# Designing an antibody against GTP pyrophosphokinase

The target is a bacterial GTP pyrophosphokinase, or possibly one domain of it. The site is largely helical and mixes hydrophobic side chains with charged ones.

Target sequence: MSTLERAIAIAAQAHEGQFDKGGSPYILHPLKVMMRVSTLEERMAAVLHDVVEDTPVTLDELREQGFSQAVLAAIDALTKREGEDYPLFVERAGRDPIARVVKLADLAENSDLARLHNPTEKDFQRLEKYRNAIAYLTDLHPPL

The binder is an antibody Fv, numbered sequentially along each chain, and starts as: VH: QITLKESGPTLVKPTQTLTLTCTFSGFSLSTLLVEVSWIRQPPGKALEWLASIEFVNFKEYNPSLKSRLTVTKDTSKNQVVLTMTNMDPVDTATYYCARVRLLYLDYWGQGTLVTVSS VL: DIQMTQSPSSLSTSVGDRVTITCRASQDIYKYVAWYQQKPGKAPKLLIYDASKLESGVASRFSGSGSGTDFTFTISSLQPEDVATYFCQQAVSYPLTFGQGTKLEIK

The predicted pose of the binder on its target:
């Protein structure tokens, strides 16, 4: 059975050399998402949630590392498929109980515009998309 | 029914440290996208946001006051605590805590007037 | 920091009149503005969010509009209980910032 420490090590290695738009190491994003969730399986899925989507690492390779079927199913549900419509991706993620929590945490992290100095029209379009996804996953209208 | 209530001293001497507690019910900081903020209002003046805290201890502070502010929480008690050092008469204000969702302040406490004088 | 400039600073009108208050942001904030009502001695109360959405339990005579930098808050027919100070707030980034307020009185 794999461990949270192993999940973090895999994510750190897989994302090495990747950066966000501000030039910070990309690994900081999945670490922040991991800190927003509670259970061990949620945290493993959170720290690994972009590994299959954004790196050469595959779901089969993660299976070989001994992650549980619950964690692997959550990572699969959190990996957007080629050409997949975003609302349908959000719906698919919401069907998995671990993925739903991780996706909400990911959306919360991505929706924090508090540190943006000059948001662009693209930033507002992304925020609207994320607020709609949050409303769907929580069965609440945005915000309130 | 969501409620918040501020408690702490109403009179503080210059240079002392102010400690205020926000006790809330009807929601939890363990809910994603929920924060508690502190806001103050000097008599007859505009509202000034001070600090926010969320369930994973992510904190934001007003940059002009950051060196004087600390916000902490006790999620099991539904409490958020604000500490403000080196109080001055210009800090005389009504202090509010409020629930935040996506940066909107949707529920407010009644406020507590803190007077700073010798 | 995003500055919110509100006008007028005070307004005195009659019961039944239409009231209009404006708020200008120092940069594009899309639709992310809130309007609050603060009665004397009371905490602010959220009335409008996302520029035009009414908070639950708020009377339909209150409305909001605008996007970008220019926002308008309207009371369609002023009632005696609407005597208060009204504030706008940007909901885009920290530090959260507020307009200076508009004190509304009845003649």
């Amino acid at each position: 059975m794999s461990t949270l420490e192993r999940a973090i090590a895999i994510a750190a290695q897989a994302h090495e050399g990747q950066f966000d738009k501000g030039g910070s190491p990309y690994i900081l994003h999945p670490l922040k998402v991991m800190m927003r969730v509670s259970t061990l399986e949620e945290r493993m899925a959170a720290v690994l949630h972009d590994v299959v989507e954004d790196t050469p690492v595959t779901l089969d390779e993660l299976r070989e590392q001994g992650f549980s079927q619950a964690v692997l199913a959550a990572i699969d549900a959190l990996t957007k498929r080629e050409g997949e419509d975003y609302p349908l991706f959000v719906e698919r993620a919401g069907r998995d109980p671990i993925a739903r929590v991780v996706k909400l945490a990911d959306l919360a992290e991505n929706s924090d515009l508090a540190r943006l100095h000059n948001p662009t029209e693209k930033d507002f379009q992304r925020l609207e998309k994320y607020r709609n996804a949050i409303a769907y996953l929580t069965d609440l209208h945005p915000p309130l | 029914q969501i409620t918040l209530k501020e408690s702490g001293p109403t009179l503080v001497k210059p240079t002392q440290t102010l400690t205020l507690t926000c006790t809330f019910s009807g929601f939890s900081l363990s809910t994603l996208l929920v924060e508690v903020s502190w806001i103050r209002q000097p008599p007859g003046k505009a509202l000034e946001w001070l600090a926010s805290i969320e369930f994973v201890n992510f904190k934001e502070y007003n940059p002009s006051l950051k060196s004087r502010l600390t916000v902490t929480k006790d999620t099991s008690k539904n409490q958020v605590v604000l500490t403000m050092t080196n109080m001055d008469p210009v800090d005389t204000a009504t202090y509010y805590c409020a629930r935040v969702r996506l940066l909107y302040l949707d529920y407010w406490g009644q406020g507590t007037l803190v007077t700073v004088s010798s | 920091d995003i500055q919110m400039t509100q006008s007028p600073s005070s307004l005195s009108t009659s019961v039944g009149d239409r009231v209009t208050i404006t708020c200008r942001a120092s940069q594009d904030i899309y639709k992310y503005v809130a309007w609050y009502q603060q009665k004397p001695g009371k905490a602010p109360k959220l009335l409008i969010y996302d520029a035009s959405k009414l908070e639950s339990g708020v009377a339909s005579r209150f409305s909001g509009s605008g996007s970008g930098t220019d926002f308008t808050f309207t009371i369609s027919s002023l009632q005696p209980e609407d005597v208060a100070t009204y504030f706008c707030q940007q909901a885009v980034s920290y530090p959260l910032t507020f307009g200076q307020g508009t004190k509304l009185e009845i003649k």

At the outset, the heavy-chain loops rest on the target's Leu104, Ala108 and Ile134 and reach its Met35 and Arg36. The light-chain loops gather mainly around target Phe124, Leu127, Glu128 and Arg131. Each round mutates the parent, meaning the best design so far, and is compared with it. All structures and outcomes here come from computation, not experiment.

## The heavy-chain loops

Problem: What is the verdict on heavy-chain E54W, in CDR-H2?

Solution: Detrimental, by prediction, so the parent stays. Heavy-chain Glu54 forms a salt bridge with target Arg36. Tryptophan replaces that negative charge with a bulky neutral ring, and the variant has no reliable placement on the target.

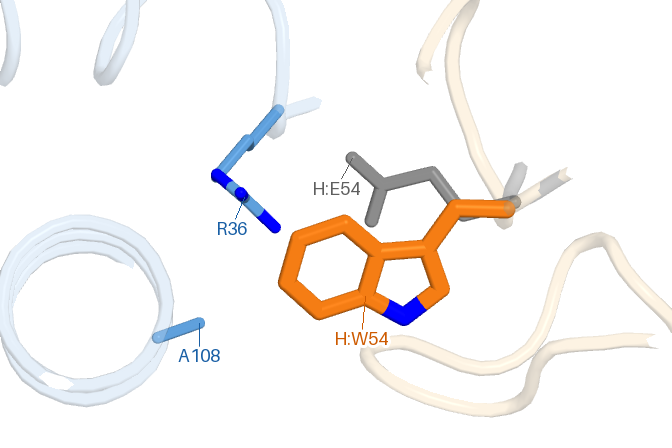
Heavy-chain E54W is laid onto the parent's pose, with the old side chain gray, the new one orange, and target Arg36 and Ala108 blue. Each close-up shows one of several predicted models, with close polar atoms joined by dashes; the text follows the consensus of the predictions, so the two can differ.

Problem: Is the heavy-chain L33F variant, altered in CDR-H1, going to bind the target worse?

Solution: No, it is predicted to bind better, and it becomes the parent. Phenylalanine keeps leucine's contacts with target Ala108 and Ile134 and adds Leu104 and Leu107, so the larger ring probably covers this hydrophobic patch more fully. Elsewhere, the backbone of light-chain Ala91 gains a hydrogen bond to target Arg131, while contacts with target Met35 and Ala114 lapse.

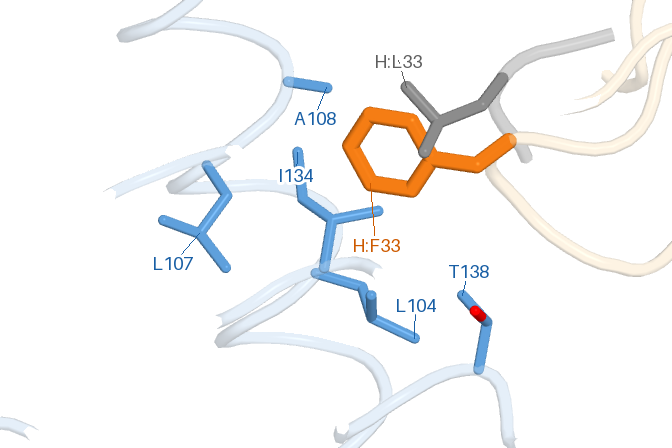
Heavy-chain L33F is shown with target Leu104, Leu107, Ala108 and Ile134.

Problem: Would heavy-chain R101M/light-chain A91Y, in CDR-H3 and CDR-L3, likely compromise the binder's hold?

Solution: Yes, severely in the prediction, and neither mutation is kept. In the parent, heavy-chain Arg101 hydrogen-bonds to target Thr138 and lies against Leu140, while the light-chain Ala91 backbone bonds to target Arg131. The variant finds no dependable pose, and this round cannot divide the blame.

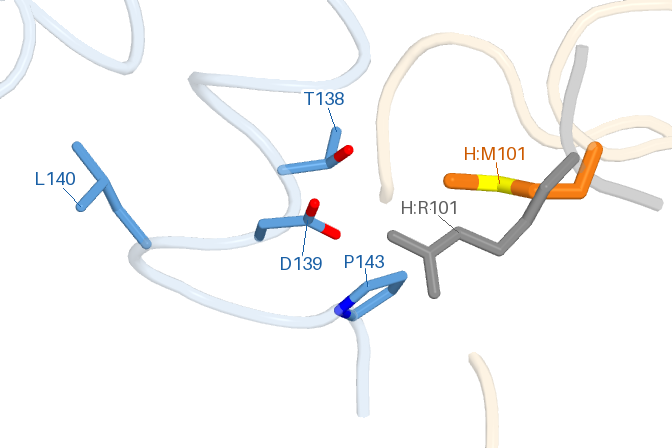
Heavy-chain R101M is shown with target Thr138, Asp139 and Leu140.

Problem: Does heavy-chain R101K leave binding intact?

Solution: No, it greatly impairs predicted binding, and arginine stays. Lysine preserves the positive charge, yet the complex can no longer be modelled with confidence. This suggests that the contact with target Thr138 and Leu140 benefits from arginine's reach and its flat, hydrogen-bonding tip.

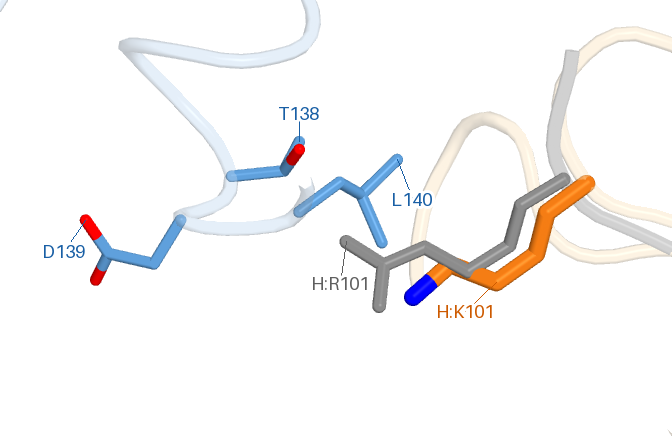
Heavy-chain R101K appears beside target Thr138, Asp139 and Leu140.

## The light-chain framework and CDR-H2

Problem: What is the verdict on light-chain Y49F, in the framework?

Solution: Neutral, by prediction, and the parent is retained. Neither tyrosine nor phenylalanine touches the target consistently, so the missing hydroxyl probably has little role at the interface.

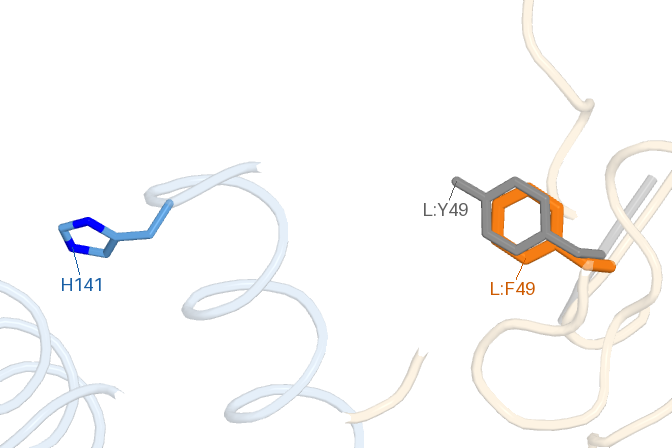
Light-chain Y49F is shown with target His141.

Problem: Is heavy-chain E54W going to worsen binding in the parent that now carries Phe33?

Solution: Yes, predicted binding is worse, and the mutation is dropped. In this parent, heavy-chain Glu54 has no lasting target contact. Tryptophan reaches target Ala108, and the binder shifts. A lost salt bridge cannot explain this result, so the ring's bulk may be the trouble in both attempts.

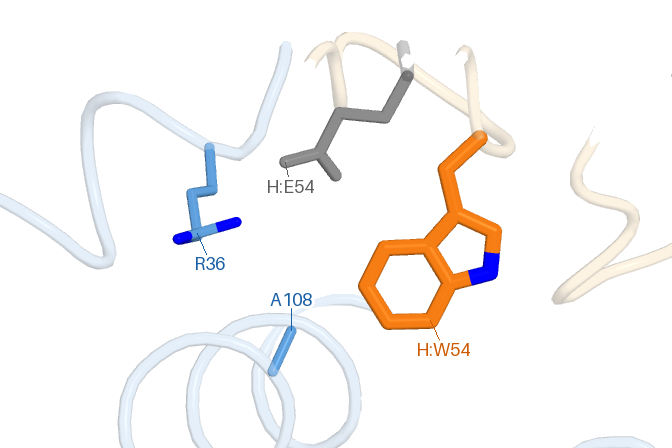
Heavy-chain E54W appears with target Arg36 and Ala108.

## The light-chain loops and their heavy-chain neighbors

Problem: Would light-chain Y32W/V92W, in CDR-L1 and CDR-L3, likely compromise the hold?

Solution: Yes, it is expected to weaken greatly, and both mutations are discarded. Light-chain Tyr32 nestles against target Phe124, Leu127 and Arg131 and hydrogen-bonds to the side chain and backbone of Glu128. Light-chain Val92 only grazes target Leu113. With the tryptophans, no trustworthy pose emerges. Crowding is plausible, but neither mutation is tested alone.

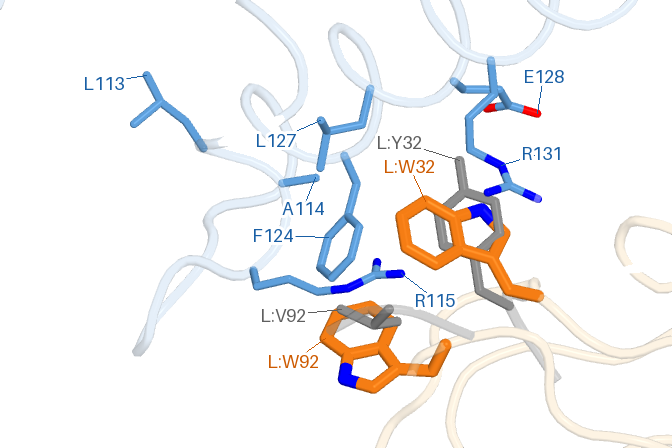
Light-chain Y32W/V92W is shown with target Leu113, Phe124, Leu127, Glu128 and Arg131.

Problem: Does heavy-chain L32W/light-chain A91W, in CDR-H1 and CDR-L3, leave binding intact?

Solution: No, it impairs modelled binding, so the parent stands. Heavy-chain Trp32 keeps leucine's contacts with target Leu104 and Ala105 and adds Arg36 and Ala108. Light-chain Trp91 leans on target Arg115 but gives up the backbone bond to Arg131, and heavy-chain Arg101 loses its bond to target Thr138. The added packing apparently fails to repay the lost hydrogen bonds.

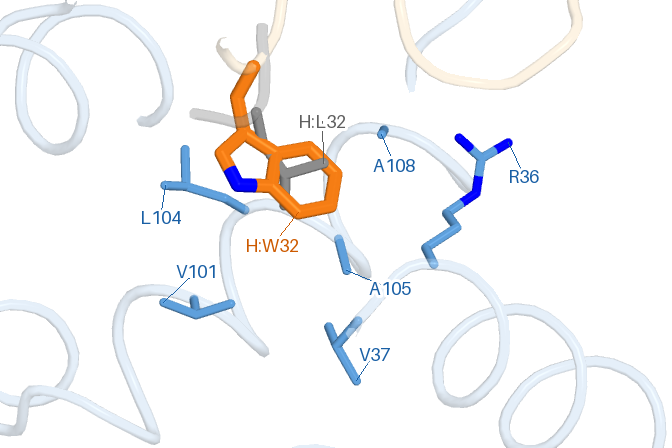
Heavy-chain L32W is shown with target Arg36, Leu104, Ala105 and Ala108.

Problem: What is the verdict on light-chain Y32E?

Solution: Strongly detrimental, by prediction, and tyrosine stays. The variant cannot be placed reliably. Glutamate lacks the ring that lies against target Phe124, Leu127 and Arg131, and its charge may repel target Glu128, to which tyrosine hydrogen-bonds.

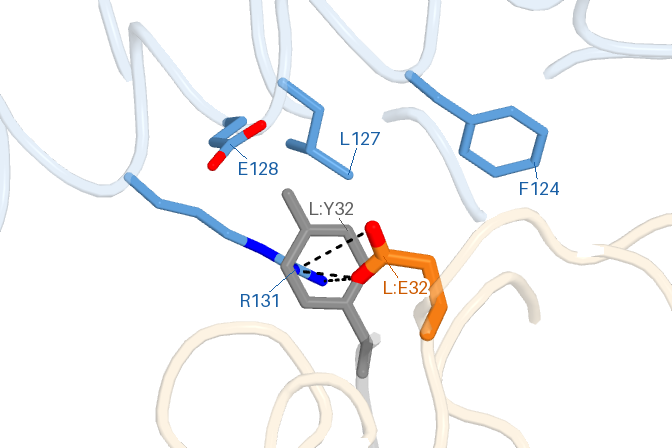
Light-chain Y32E appears with target Phe124, Leu127, Glu128 and Arg131.

Problem: Is the heavy-chain L103E variant, altered in CDR-H3, going to bind worse?

Solution: Yes, computed binding is worse, and leucine is kept. Neither side chain contacts the target steadily, but the bond from the light-chain Ala91 backbone to target Arg131 disappears. The effect seems indirect, perhaps because the new charge disturbs neighboring loops.

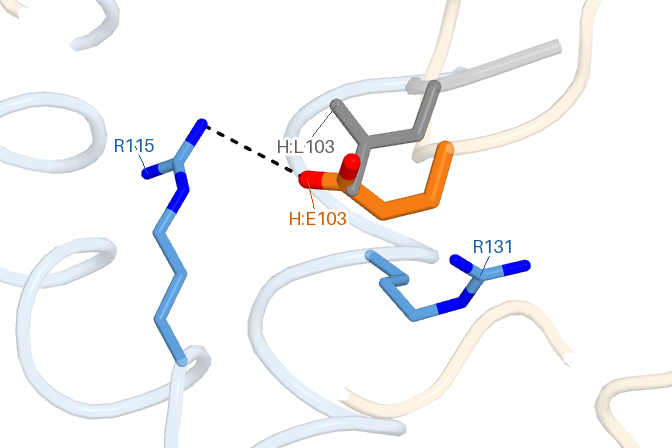
Heavy-chain L103E is shown with target Arg115 and Arg131.

Problem: Would light-chain A91W alone likely compromise the hold?

Solution: Yes, the hold is predicted to loosen, and alanine remains. Tryptophan rests against target Arg131, but the backbone hydrogen bond to that residue is gone. A small side chain probably lets the backbone approach closely enough to bond.

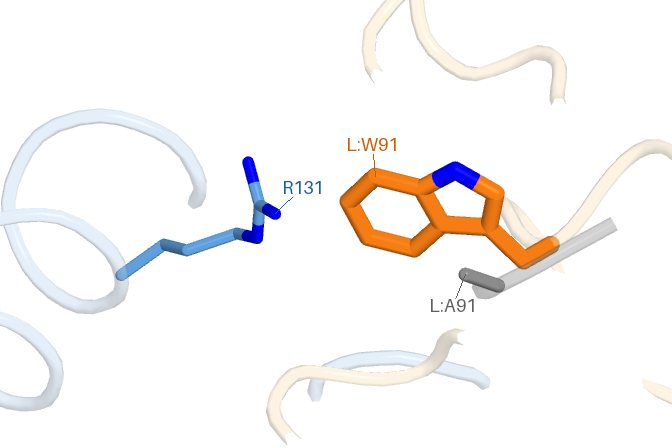
Light-chain A91W appears beside target Arg131.

Problem: Does heavy-chain F55V/light-chain V92L, in CDR-H2 and CDR-L3, leave binding intact?

Solution: Yes, and it improves predicted binding, so both mutations enter the parent. Heavy-chain Phe55 only brushes target Arg36, and valine there makes no regular contact. Light-chain position 92 trades a faint touch on target Leu113 for packing against Pro119 and Phe124. Leucine's longer hydrophobic reach is a plausible contributor, although neither mutation is isolated.

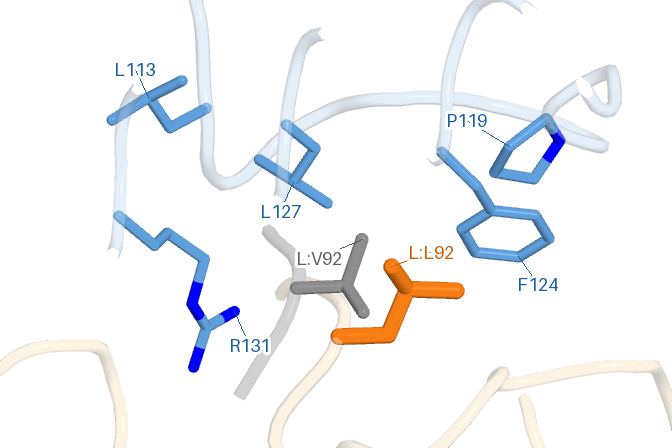
Light-chain V92L is shown with target Leu113, Pro119 and Phe124.

Problem: What is the verdict on heavy-chain R101G/light-chain Y30L, in CDR-H3 and CDR-L1?

Solution: Detrimental in the model, and neither is kept. Glycine loses arginine's hydrogen bond to target Thr138 and merely skims Leu140 and His141. Leucine retains tyrosine's contact with target Phe124 but not with Glu128. Light-chain Lys31 and Tyr32 also lose their polar bonds to target Glu128, and Tyr32 parts from target Phe124. New contacts, of heavy-chain Asp106 with target His141 and light-chain Leu92 with target Leu127, apparently do not compensate.

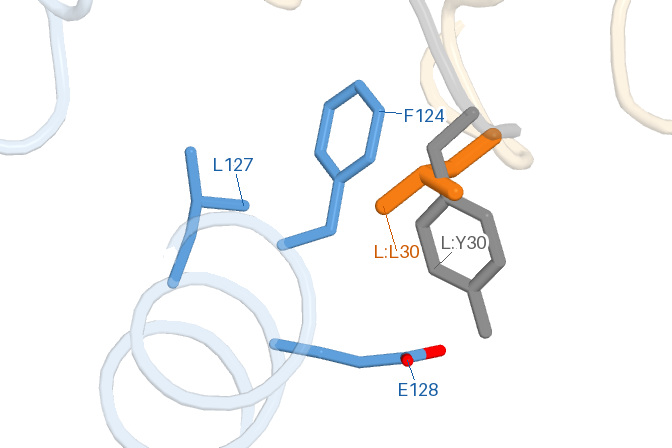
Light-chain Y30L appears with target Phe124, Leu127 and Glu128.

## CDR-H1 and the hydrophobic patch

Problem: Is the heavy-chain L32Q variant going to bind the target worse?

Solution: No, it is expected to bind better, and it becomes the parent. Leucine sits against target Leu104 and Ala105, whereas glutamine just reaches His141, and the binder settles into a different pose. Heavy-chain Phe33 leaves target Leu107, Ala108 and Ile134 for Arg100 and Val101, and heavy-chain Glu54 regains its salt bridge with target Arg36. Glutamine's own contact explains little, so the gain probably comes from this rearrangement.

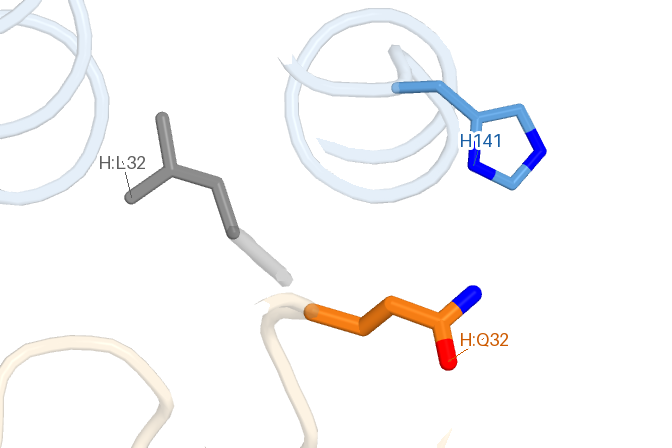
Heavy-chain L32Q is shown with target His141, the old binder laid onto the new pose.

## The light-chain loops at target Glu128 and Arg131

Problem: Would light-chain Y32R/L92G likely compromise the hold?

Solution: Yes, a weaker hold is predicted, and the parent stays. Arginine gives up tyrosine's contact with target Leu127 and its bond to Glu128, lying instead against Leu113 and the like-charged Arg131. At light-chain position 92, the backbone bond moves from target Arg131 to the backbone of Leu113, and light-chain Ala91 also lets go of Arg131. Heavy-chain Phe58 gains contact with target Met35, and light-chain Ser93 bonds to target Asp112, but the disruption around Arg131 seems to outweigh these.

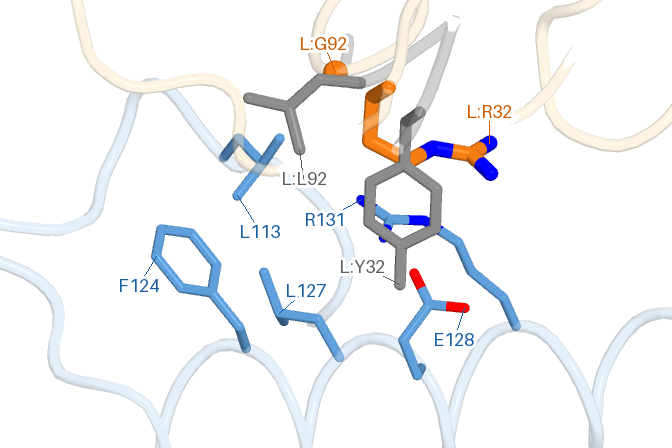
Light-chain Y32R/L92G appears with target Leu113, Leu127, Glu128 and Arg131.

Problem: Does light-chain K31N, in CDR-L1, leave binding intact?

Solution: No, it impairs predicted binding, and lysine stays. Lysine forms a salt bridge with target Glu128, which the shorter, neutral asparagine hardly reaches. Light-chain Tyr30 gains contact with that glutamate, and light-chain Asp50 no longer sits close to its like charge. However, heavy-chain Val55 leaves target Leu104, and light-chain Leu92 loses its backbone bond to target Arg131. The missing charge pair is the likeliest cause.

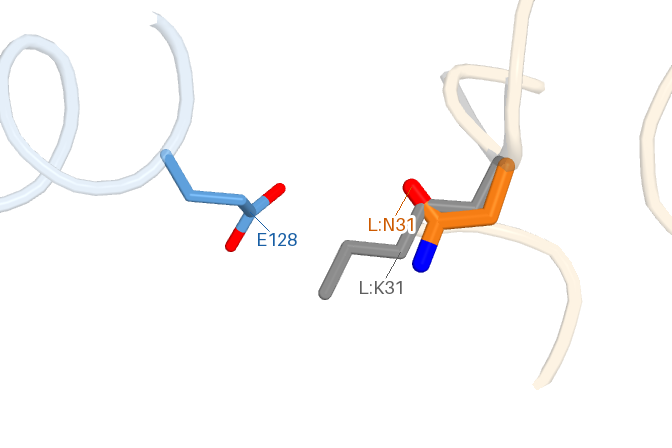
Light-chain K31N is shown beside target Glu128.

## The whole interface

The best design carries heavy-chain L32Q/L33F/F55V and light-chain V92L. It is predicted to bind far better than the starting design, and its interface is modelled with confidence.

Final sequence: VH: QITLKESGPTLVKPTQTLTLTCTFSGFSLSTQFVEVSWIRQPPGKALEWLASIEVVNFKEYNPSLKSRLTVTKDTSKNQVVLTMTNMDPVDTATYYCARVRLLYLDYWGQGTLVTVSS VL: DIQMTQSPSSLSTSVGDRVTITCRASQDIYKYVAWYQQKPGKAPKLLIYDASKLESGVASRFSGSGSGTDFTFTISSLQPEDVATYFCQQALSYPLTFGQGTKLEIK

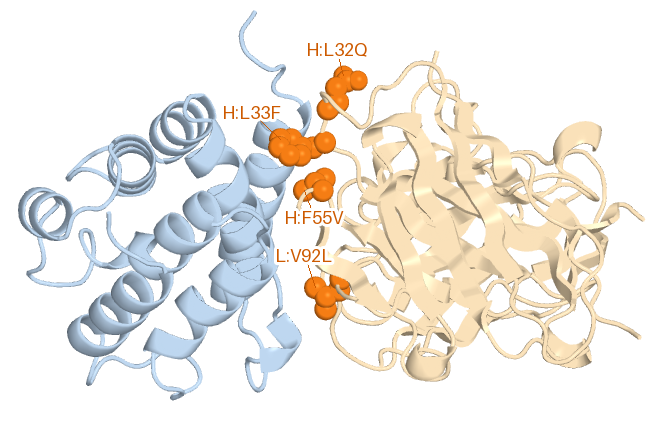
The final complex shows the target in pale blue and the binder in pale orange, with side chains that differ from the start as orange spheres.

On the light-chain side, the predictions favor a close fit around target Glu128 and Arg131. Light-chain Lys31 supplies the opposite charge to the glutamate, and Tyr32 combines a ring for packing with a hydroxyl for bonding. The backbones of light-chain Ala91 and Leu92 and heavy-chain Leu102 hydrogen-bond to target Arg131, with a small side chain preferred at 91. Light-chain Asp28 and Tyr30 cover target Phe124.

On the heavy-chain side, they favor an aromatic Phe33 against target Arg100, Val101, Leu104 and Thr138, with heavy-chain Val55 and Val56 sharing that surface. Polar glutamine is preferred to leucine at heavy-chain 32, apparently for the pose it allows. Salt bridges flank this patch, joining heavy-chain Glu54 to target Arg36 and heavy-chain Arg101 to target Asp139.

The predictions argue against tryptophan at heavy-chain 54 or light-chain 91, glutamate at heavy-chain 103, a charged residue at light-chain 32, and swapping heavy-chain Arg101 even for lysine. They favor added hydrophobic contact where it preserves the hydrogen bonds and salt bridges around it.